The site on this target, an amidohydrolase-related domain-containing protein from Bacteroidota, poses a mixed chemical problem. A strand offers backbone groups for hydrogen bonding, aromatic and aliphatic side chains surround it, and polar loops lie alongside. The starting minibinder meets this surface with a strand, a helix and several loops.

Target sequence: MDPYYQLAQQYNLPIGVHTGGAGPDHGSPHFRLEMGNPNLWRGVLDKFPDLKIWLMHVGVQFYKEAIAFMKLYPQVYADLSVISDPDIIEPDEFSVMLDAFISNGLEDRLMFGSDNADINKMINSIHNHDNLTPLQKDKIFYKNAEVFFKN

Starting binder: GYRVHESDLPFERPDGVDVDDPALRARLEALLATVPDDGPPVAIVDEYRDPETGRWRARVYEANLPVS

Predicted structure:
């Protein structure tokens, strides 16, 4: 994998990494839940410190590990795809996760993400979240992604 | 396994200077073909401006990504 990371770093191309579990028919027969742990990326970022990565799904089951990882590596962003869909993650559980990221000072590195989940439900879940200011919603919906993908 | 796919971006990039780079594409595809099937679940994103349409596009080089 090192040549793949080296090329991405050389051209300043962002890498998305899947975190958390996968759905029952995920089509990746070698995938294991442990591969979704953000901590597996420590060695990669120590070797490639300028690599631009974002955590797909903020870690899901590993969201506490994702928080610790993002505090250790301030260049790392994360997206809220899947966890913001109320048909996939209970709204109270989503709120606990999102509030944990915000209370740890990570609001400038959280992004809206789409996946094969319901986009309208995810937009409404974030838009209607009681603890988000209008500025925090703008950060999640577009401002943070403009910083991450632009640079 | 791996795949490559493209999509239009819903917005303009402010600087507008990034162009499709066929040499970079060829290098990424060649490296992607060497990724082991038990490798990490990742995607590289290359954003560029399509010179024919003027739209910003993302080309995504996926390795071992599960469908969520």
């Amino acid at each position: 994998m090192d040549p793949y990371y080296q090329l991405a770093q050389q051209y300043n191309l962002p890498i998305g990494v899947h975190t958390g579990g996968a759905g029952p028919d995920h089509g990746s027969p070698h995938f294991r839940l442990e591969m979704g742990n953000p901590n597996l990326w420590r060695g990669v970022l120590d070797k490639f410190p300028d690599l631009k990565i974002w955590l797909m799904h903020v870690g899901v089951q590993f969201y506490k590990e994702a928080i610790a990882f993002m505090k250790l590596y301030p260049q790392v962003y994360a997206d809220l795809s899947v966890i913001s869909d109320p048909d996939i993650i209970e709204p109270d559980e989503f709120s606990v996760m999102l509030d944990a990221f915000i209370s740890n000072g990570l609001e400038d590195r959280l992004m809206f993400g789409s996946d094969n989940a319901d986009i309208n439900k995810m937009i409404n879940s974030i838009h209607n979240h009681d603890n988000l200011t209008p500025l925090q919603k703008d950060k999640i919906f577009y401002k943070n992604a403009e910083v991450f993908f632009k640079n | 396994g791996y795949r490559v796919h493209e999509s239009d971006l819903p917005f303009e990039r402010p600087d507008g200077v990034d162009v499709d780079d066929p040499a970079l594409r060829a290098r990424l595809e060649a490296l992607l073909a060497t990724v082991p099937d038990d490798g990490p679940p990742v995607a590289i994103v290359d954003e560029y401006r399509d010179p024919e349409t003027g739209r910003w596009r993302a080309r995504v080089y996926e390795a071992n990504l599960p469908v969520s």

All structures and outcomes here come from computation, so they are plausible predictions that no experiment has checked. Substitutions are always in the binder, and each candidate is built on and compared with the best design so far.

The first candidate combines Asp37→Leu and Pro66→Asn, both in loops. Asp37 rests against target His30, and Pro66 against target His18, Ala22, His26 and Phe31. Predicted affinity is lower. The candidate cannot be placed reliably on the target, so contacts offer no explanation, and neither substitution can be blamed alone.

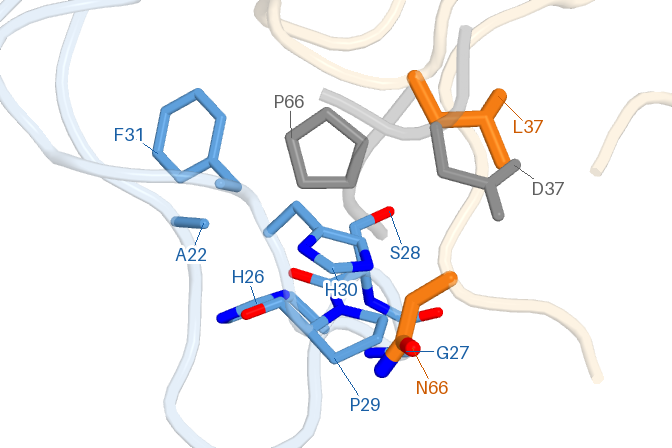
Asp37→Leu and Pro66→Asn are overlaid on the earlier pose near target His26, His30 and Phe31, with old side chains gray, new ones orange and target residues blue. Here and below, any dashes link polar atoms that lie close in one sampled model; the description keeps to bonds found in a majority of the models.

Asp18→Arg changes a loop residue that has no steady contact with the target. The candidate ranks higher, and Arg18 is carried forward. It lies against target Leu13 and Asn151, while binder Glu47 gains a backbone hydrogen bond to Asn151. Arginine probably spans a gap that aspartate cannot.

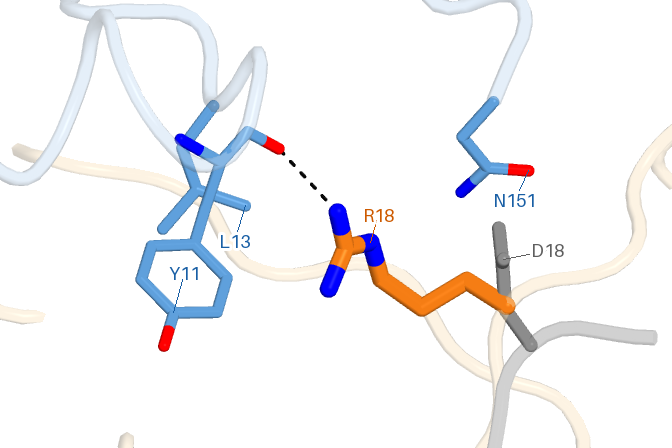
Asp18→Arg is shown with target Tyr11, Leu13 and Asn151.

Ala43→Arg and Ile44→Val alter the binder's interface strand, where Ala43 pairs its backbone with target Gly16 and Ile44 touches target Tyr4, Ala8, Leu13 and Ile15. Together they are predicted to impair binding. Arg43 keeps the pairing and reaches target Trp54, but Val44 loses Ala8. Either a charge in nonpolar surroundings or the smaller side chain at 44 could be responsible.

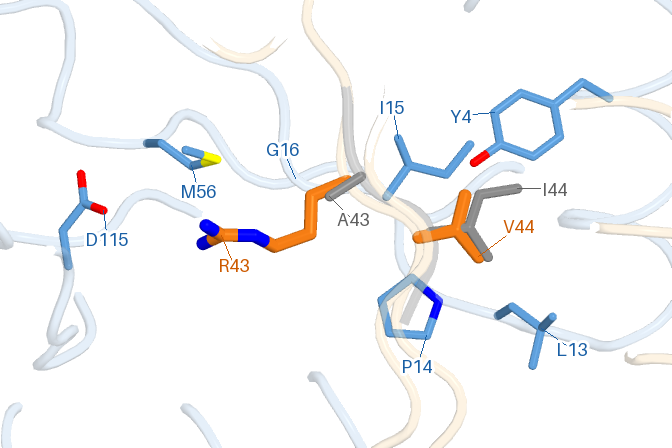
Ala43→Arg and Ile44→Val are shown with target Tyr4, Leu13, Ile15 and Gly16.

Arg18→Trp replaces the loop residue touching target Leu13 and Asn151. This is expected to hurt. Tryptophan finds no lasting contact, and binder Glu47 loses its hydrogen bond to Asn151, suggesting that bulk cannot replace arginine's flexible, polar reach.

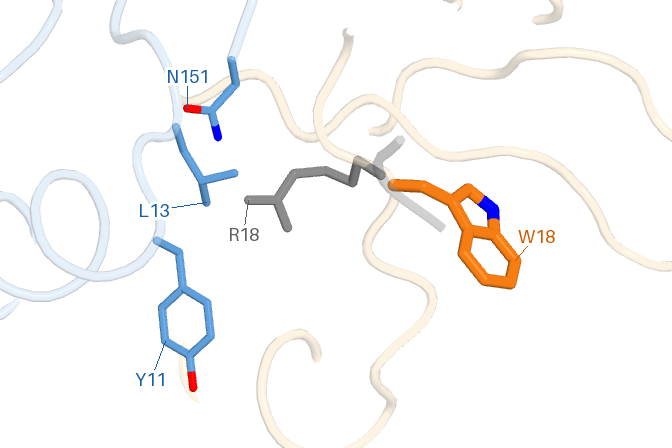
Arg18→Trp is shown with target Tyr11, Leu13 and Asn151.

In the binder's helix, Leu24→Phe enlarges a residue lying against target Leu7 and Tyr11. The candidate ranks lower. Phe24 keeps both contacts and adds target Leu13, but binder Arg18 loses Leu13 and Asn151, and binder Leu32 leaves target Tyr4. The ring may gain its place at the expense of other residues.

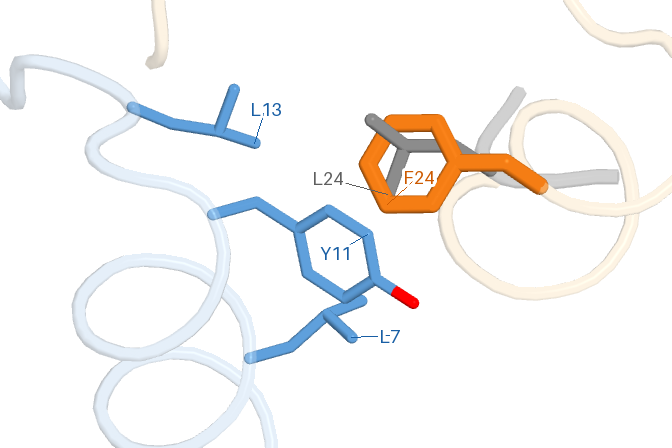
Leu24→Phe is shown with target Leu7, Tyr11 and Leu13.

Leu24→Asn puts an amide where leucine meets target Leu7 and Tyr11. Predicted affinity is far lower. Asn24 only grazes Tyr11, and a short polar group is probably poor cover for this hydrophobic patch.

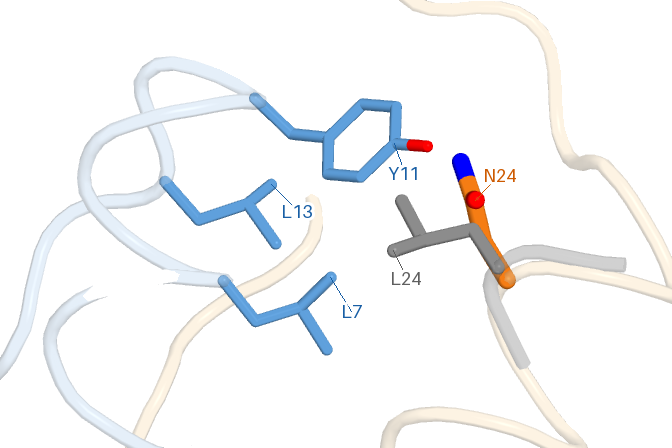
Leu24→Asn is shown with target Leu7, Tyr11 and Leu13.

Arg13→Ile and Arg18→Asp remove two loop arginines, the first touching target Phe149 and the second target Leu13 and Asn151. The result is expected to be a weaker binder. Ile13 contacts target Lys150 instead, and Asp18 has no stable partner. Undoing the earlier gain at 18 may be explanation enough, leaving the effect of Ile13 uncertain.

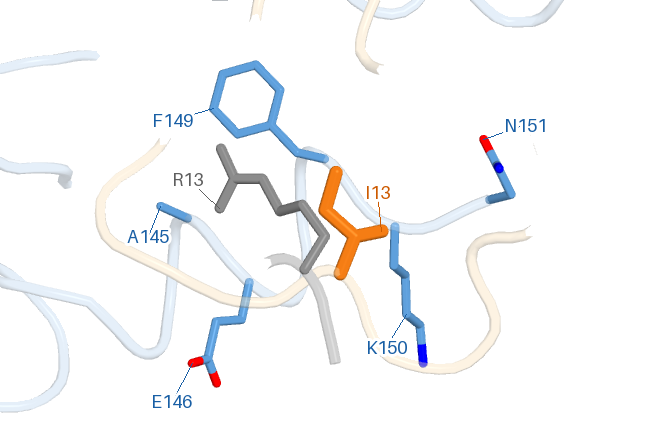
Arg13→Ile is shown with target Glu146, Phe149 and Lys150.

Ala43→Val enlarges the strand residue whose backbone pairs with target Gly16. The substitution is predicted to improve binding and joins Arg18 in the best design so far. Val43 keeps the hydrogen bond and settles against Gly16 and target Trp54. Valine's branched side chain favors strands and likely supplies nonpolar contact beyond alanine's reach.

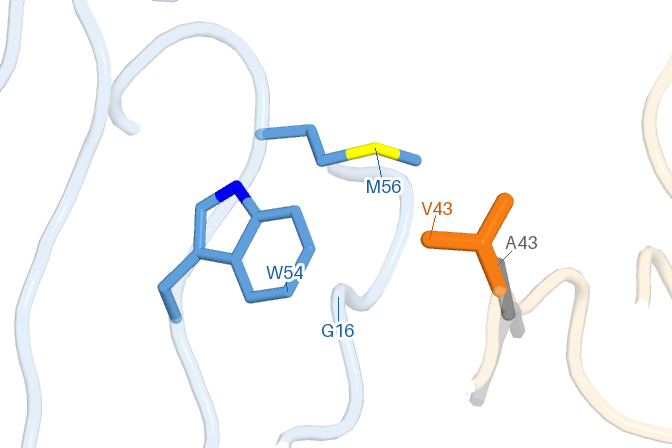
Ala43→Val is shown with target Gly16, Trp54 and Met56.

Leu28→Ile reshapes a helix residue that contacts target Leu7. The candidate ranks far lower. No dependable bound arrangement emerges, so the cause is unclear, although branching next to the backbone may fit poorly at this point in the helix.

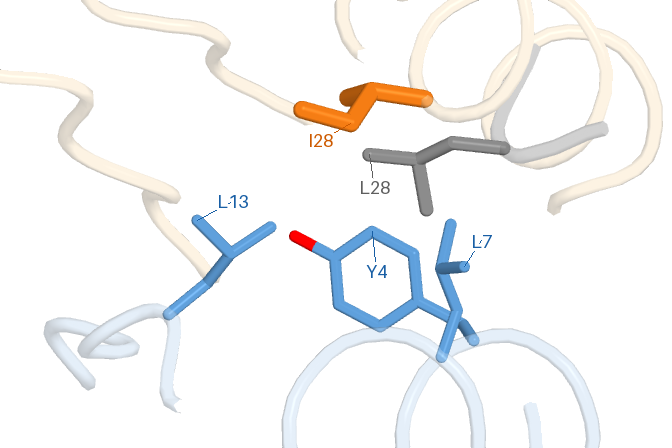
Leu28→Ile is shown with target Tyr4, Leu7 and Leu13.

Leu24→Pro changes the helix residue now touching target Leu7, Tyr11 and Leu13. A much weaker binder is expected. Its placement on the target is uncertain, but proline lacks a backbone amide hydrogen and leucine's reach, so it could disturb both the helix and its packing.

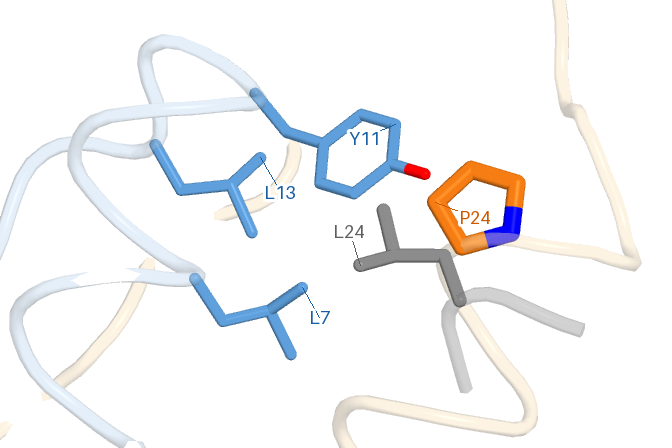
Leu24→Pro is shown with target Leu7, Tyr11 and Leu13.

Val42→Trp and Ile44→Met come together on the strand. Val42 sits among target Tyr4, Ile15, Val17 and Trp41, and Ile44 among target Tyr4, Leu13 and Ile15. The pair is predicted to impair binding severely. Trp42 trades Tyr4 and Val17 for target Met1, while Met44 adds target Ala8. The indole may be too large for valine's niche, though its effect is not isolated.

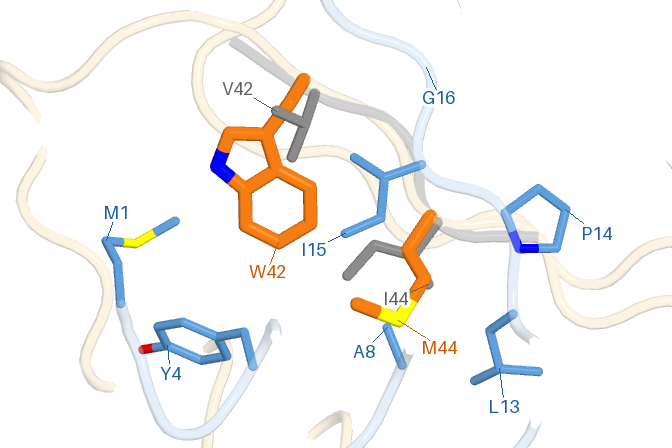
Val42→Trp and Ile44→Met are shown with target Met1, Tyr4, Ala8 and Ile15.

Leu31→Ile alters a helix residue set against target Pro3, Tyr4 and Leu7. Predicted affinity is lower. Ile31 touches the same residues, so its contacts do not explain the result; isoleucine's weaker preference for helices is one possibility.

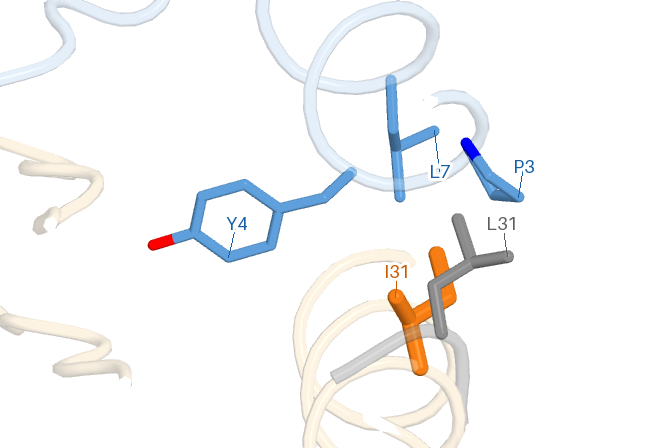
Leu31→Ile is shown with target Pro3, Tyr4 and Leu7.

Glu47→Ser shortens a strand residue lying against target Phe149. This is expected to hurt considerably. Ser47 makes a backbone hydrogen bond to target Asn151 but loses Phe149, suggesting that glutamate's methylene groups provide useful cover for the ring.

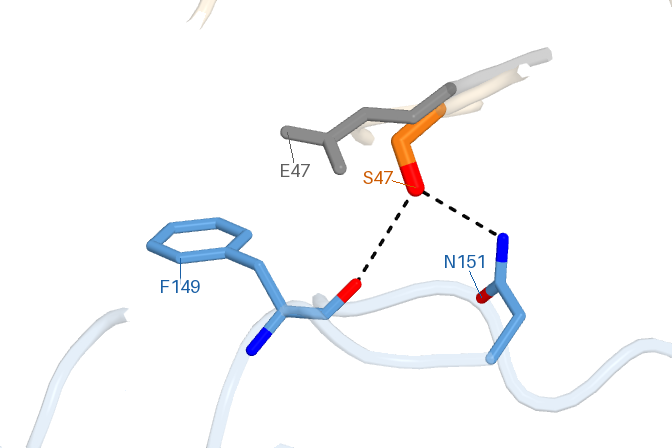
Glu47→Ser is shown with target Phe149 and Asn151.

Asp46→Ser changes the neighboring strand residue, which touches target Leu13. The candidate ranks far lower. Ser46 scarcely reaches Leu13. That loss seems small for such an effect, so the carboxylate may have a role that the contacts do not reveal.

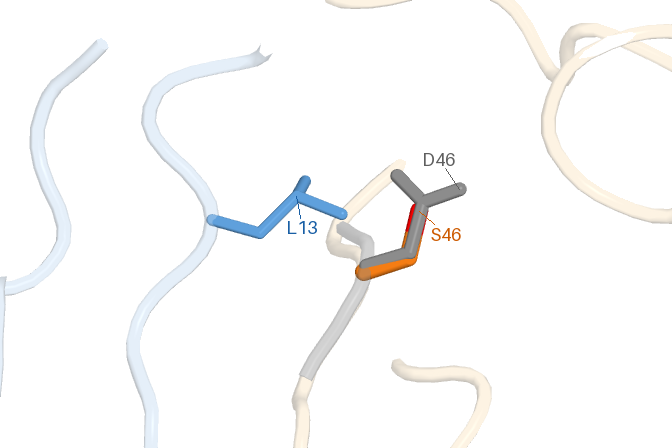
Asp46→Ser is shown with target Leu13.

Leu24→Ile and Leu28→Met modify the helix face, where Leu24 meets target Leu7, Tyr11 and Leu13, and Leu28 meets Leu7. Predicted affinity is higher, and both are carried forward. Ile24 retains only Tyr11, while Met28 spans Leu7 and target Tyr4. Flexible, unbranched methionine may follow this surface more closely, but the credit belongs to the pair.

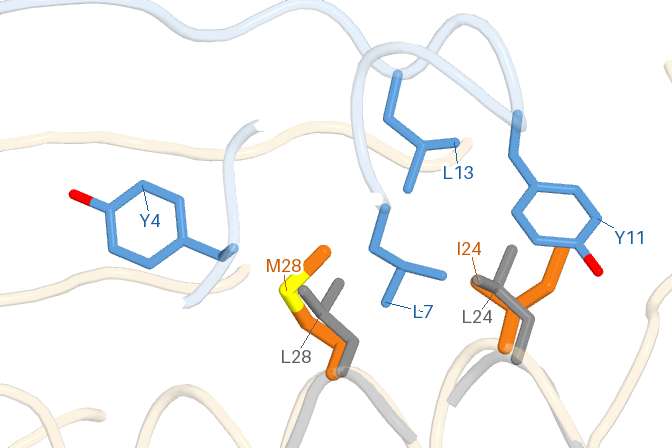
Leu24→Ile and Leu28→Met are shown with target Tyr4, Leu7, Tyr11 and Leu13.

Glu47→Pro replaces the strand residue beside target Phe149. The substitution is predicted to impair binding. Like serine, proline forms a backbone hydrogen bond to target Asn151 and gives up Phe149, which binder Arg13 also leaves. Uncovering that ring is again a likely cost.

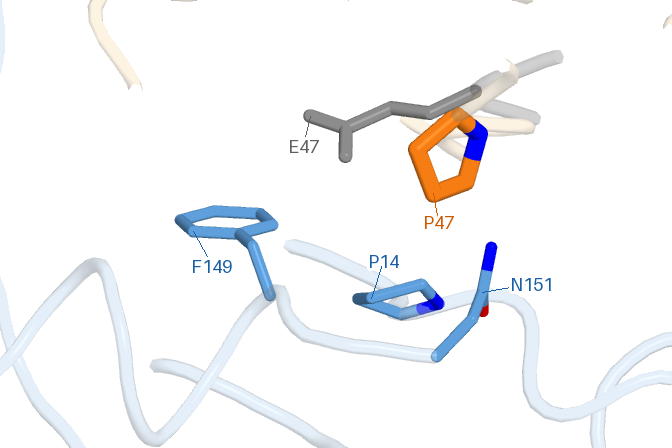
Glu47→Pro is shown with target Pro14, Phe149 and Asn151.

Val43→Glu introduces a charge where valine pairs with target Gly16 and leans on target Trp54. The candidate is expected to be a weaker binder. Glu43 keeps the backbone bond but exchanges Trp54 for target Met56 and lies near target Asp115. The binder shifts, with its Val42 leaving target Tyr4 and its Ile44 leaving target Leu13. Repulsion between the carboxylates probably contributes.

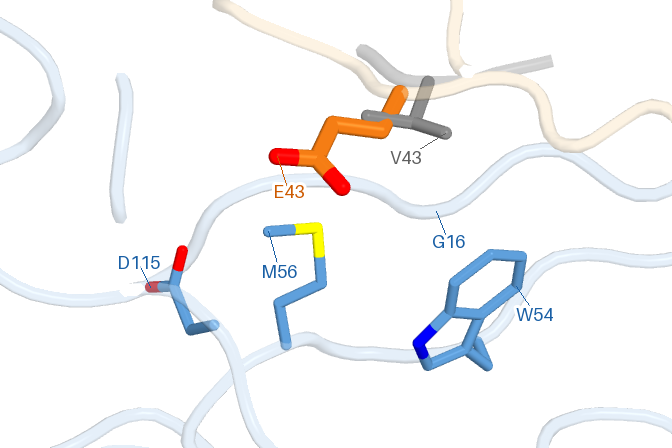
Val43→Glu is shown with target Gly16, Trp54, Met56 and Asp115.

The best design overall carries Asp18→Arg, Leu24→Ile, Leu28→Met and Ala43→Val. It ranks far higher than the start, and its interface is predicted with confidence.

Final binder: GYRVHESDLPFERPDGVRVDDPAIRARMEALLATVPDDGPPVVIVDEYRDPETGRWRARVYEANLPVS

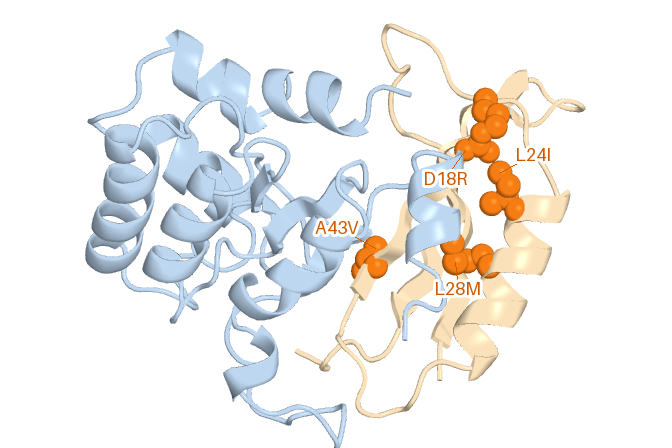
The final complex is shown with the target pale blue, the binder pale orange and side chains that differ from the start as orange spheres.

The predictions favor a binder whose residues 41, 43 and 45 pair backbone to backbone with target His18, Gly16 and Pro14. Along this stretch they prefer compact hydrophobic side chains: valine at 42, valine at 43 against target Trp54, and isoleucine at 44. Binder Asp46 and Glu47 are worth keeping against target Leu13 and Phe149. The helix does best with flexible or aliphatic nonpolar residues over target Tyr4, Leu7 and Tyr11, namely Ile24 together with Met28, and Leu31. Arginine is preferred at binder position 18, although it holds no steady contact in the final complex.

The predictions most strongly disfavor asparagine or proline at 24, isoleucine at 28, serine at 46 or 47, and Trp42 combined with Met44. They also weigh against aromatic bulk at 18 or 24, isoleucine at 31, proline at 47, and a negative charge at 43 beside target Asp115.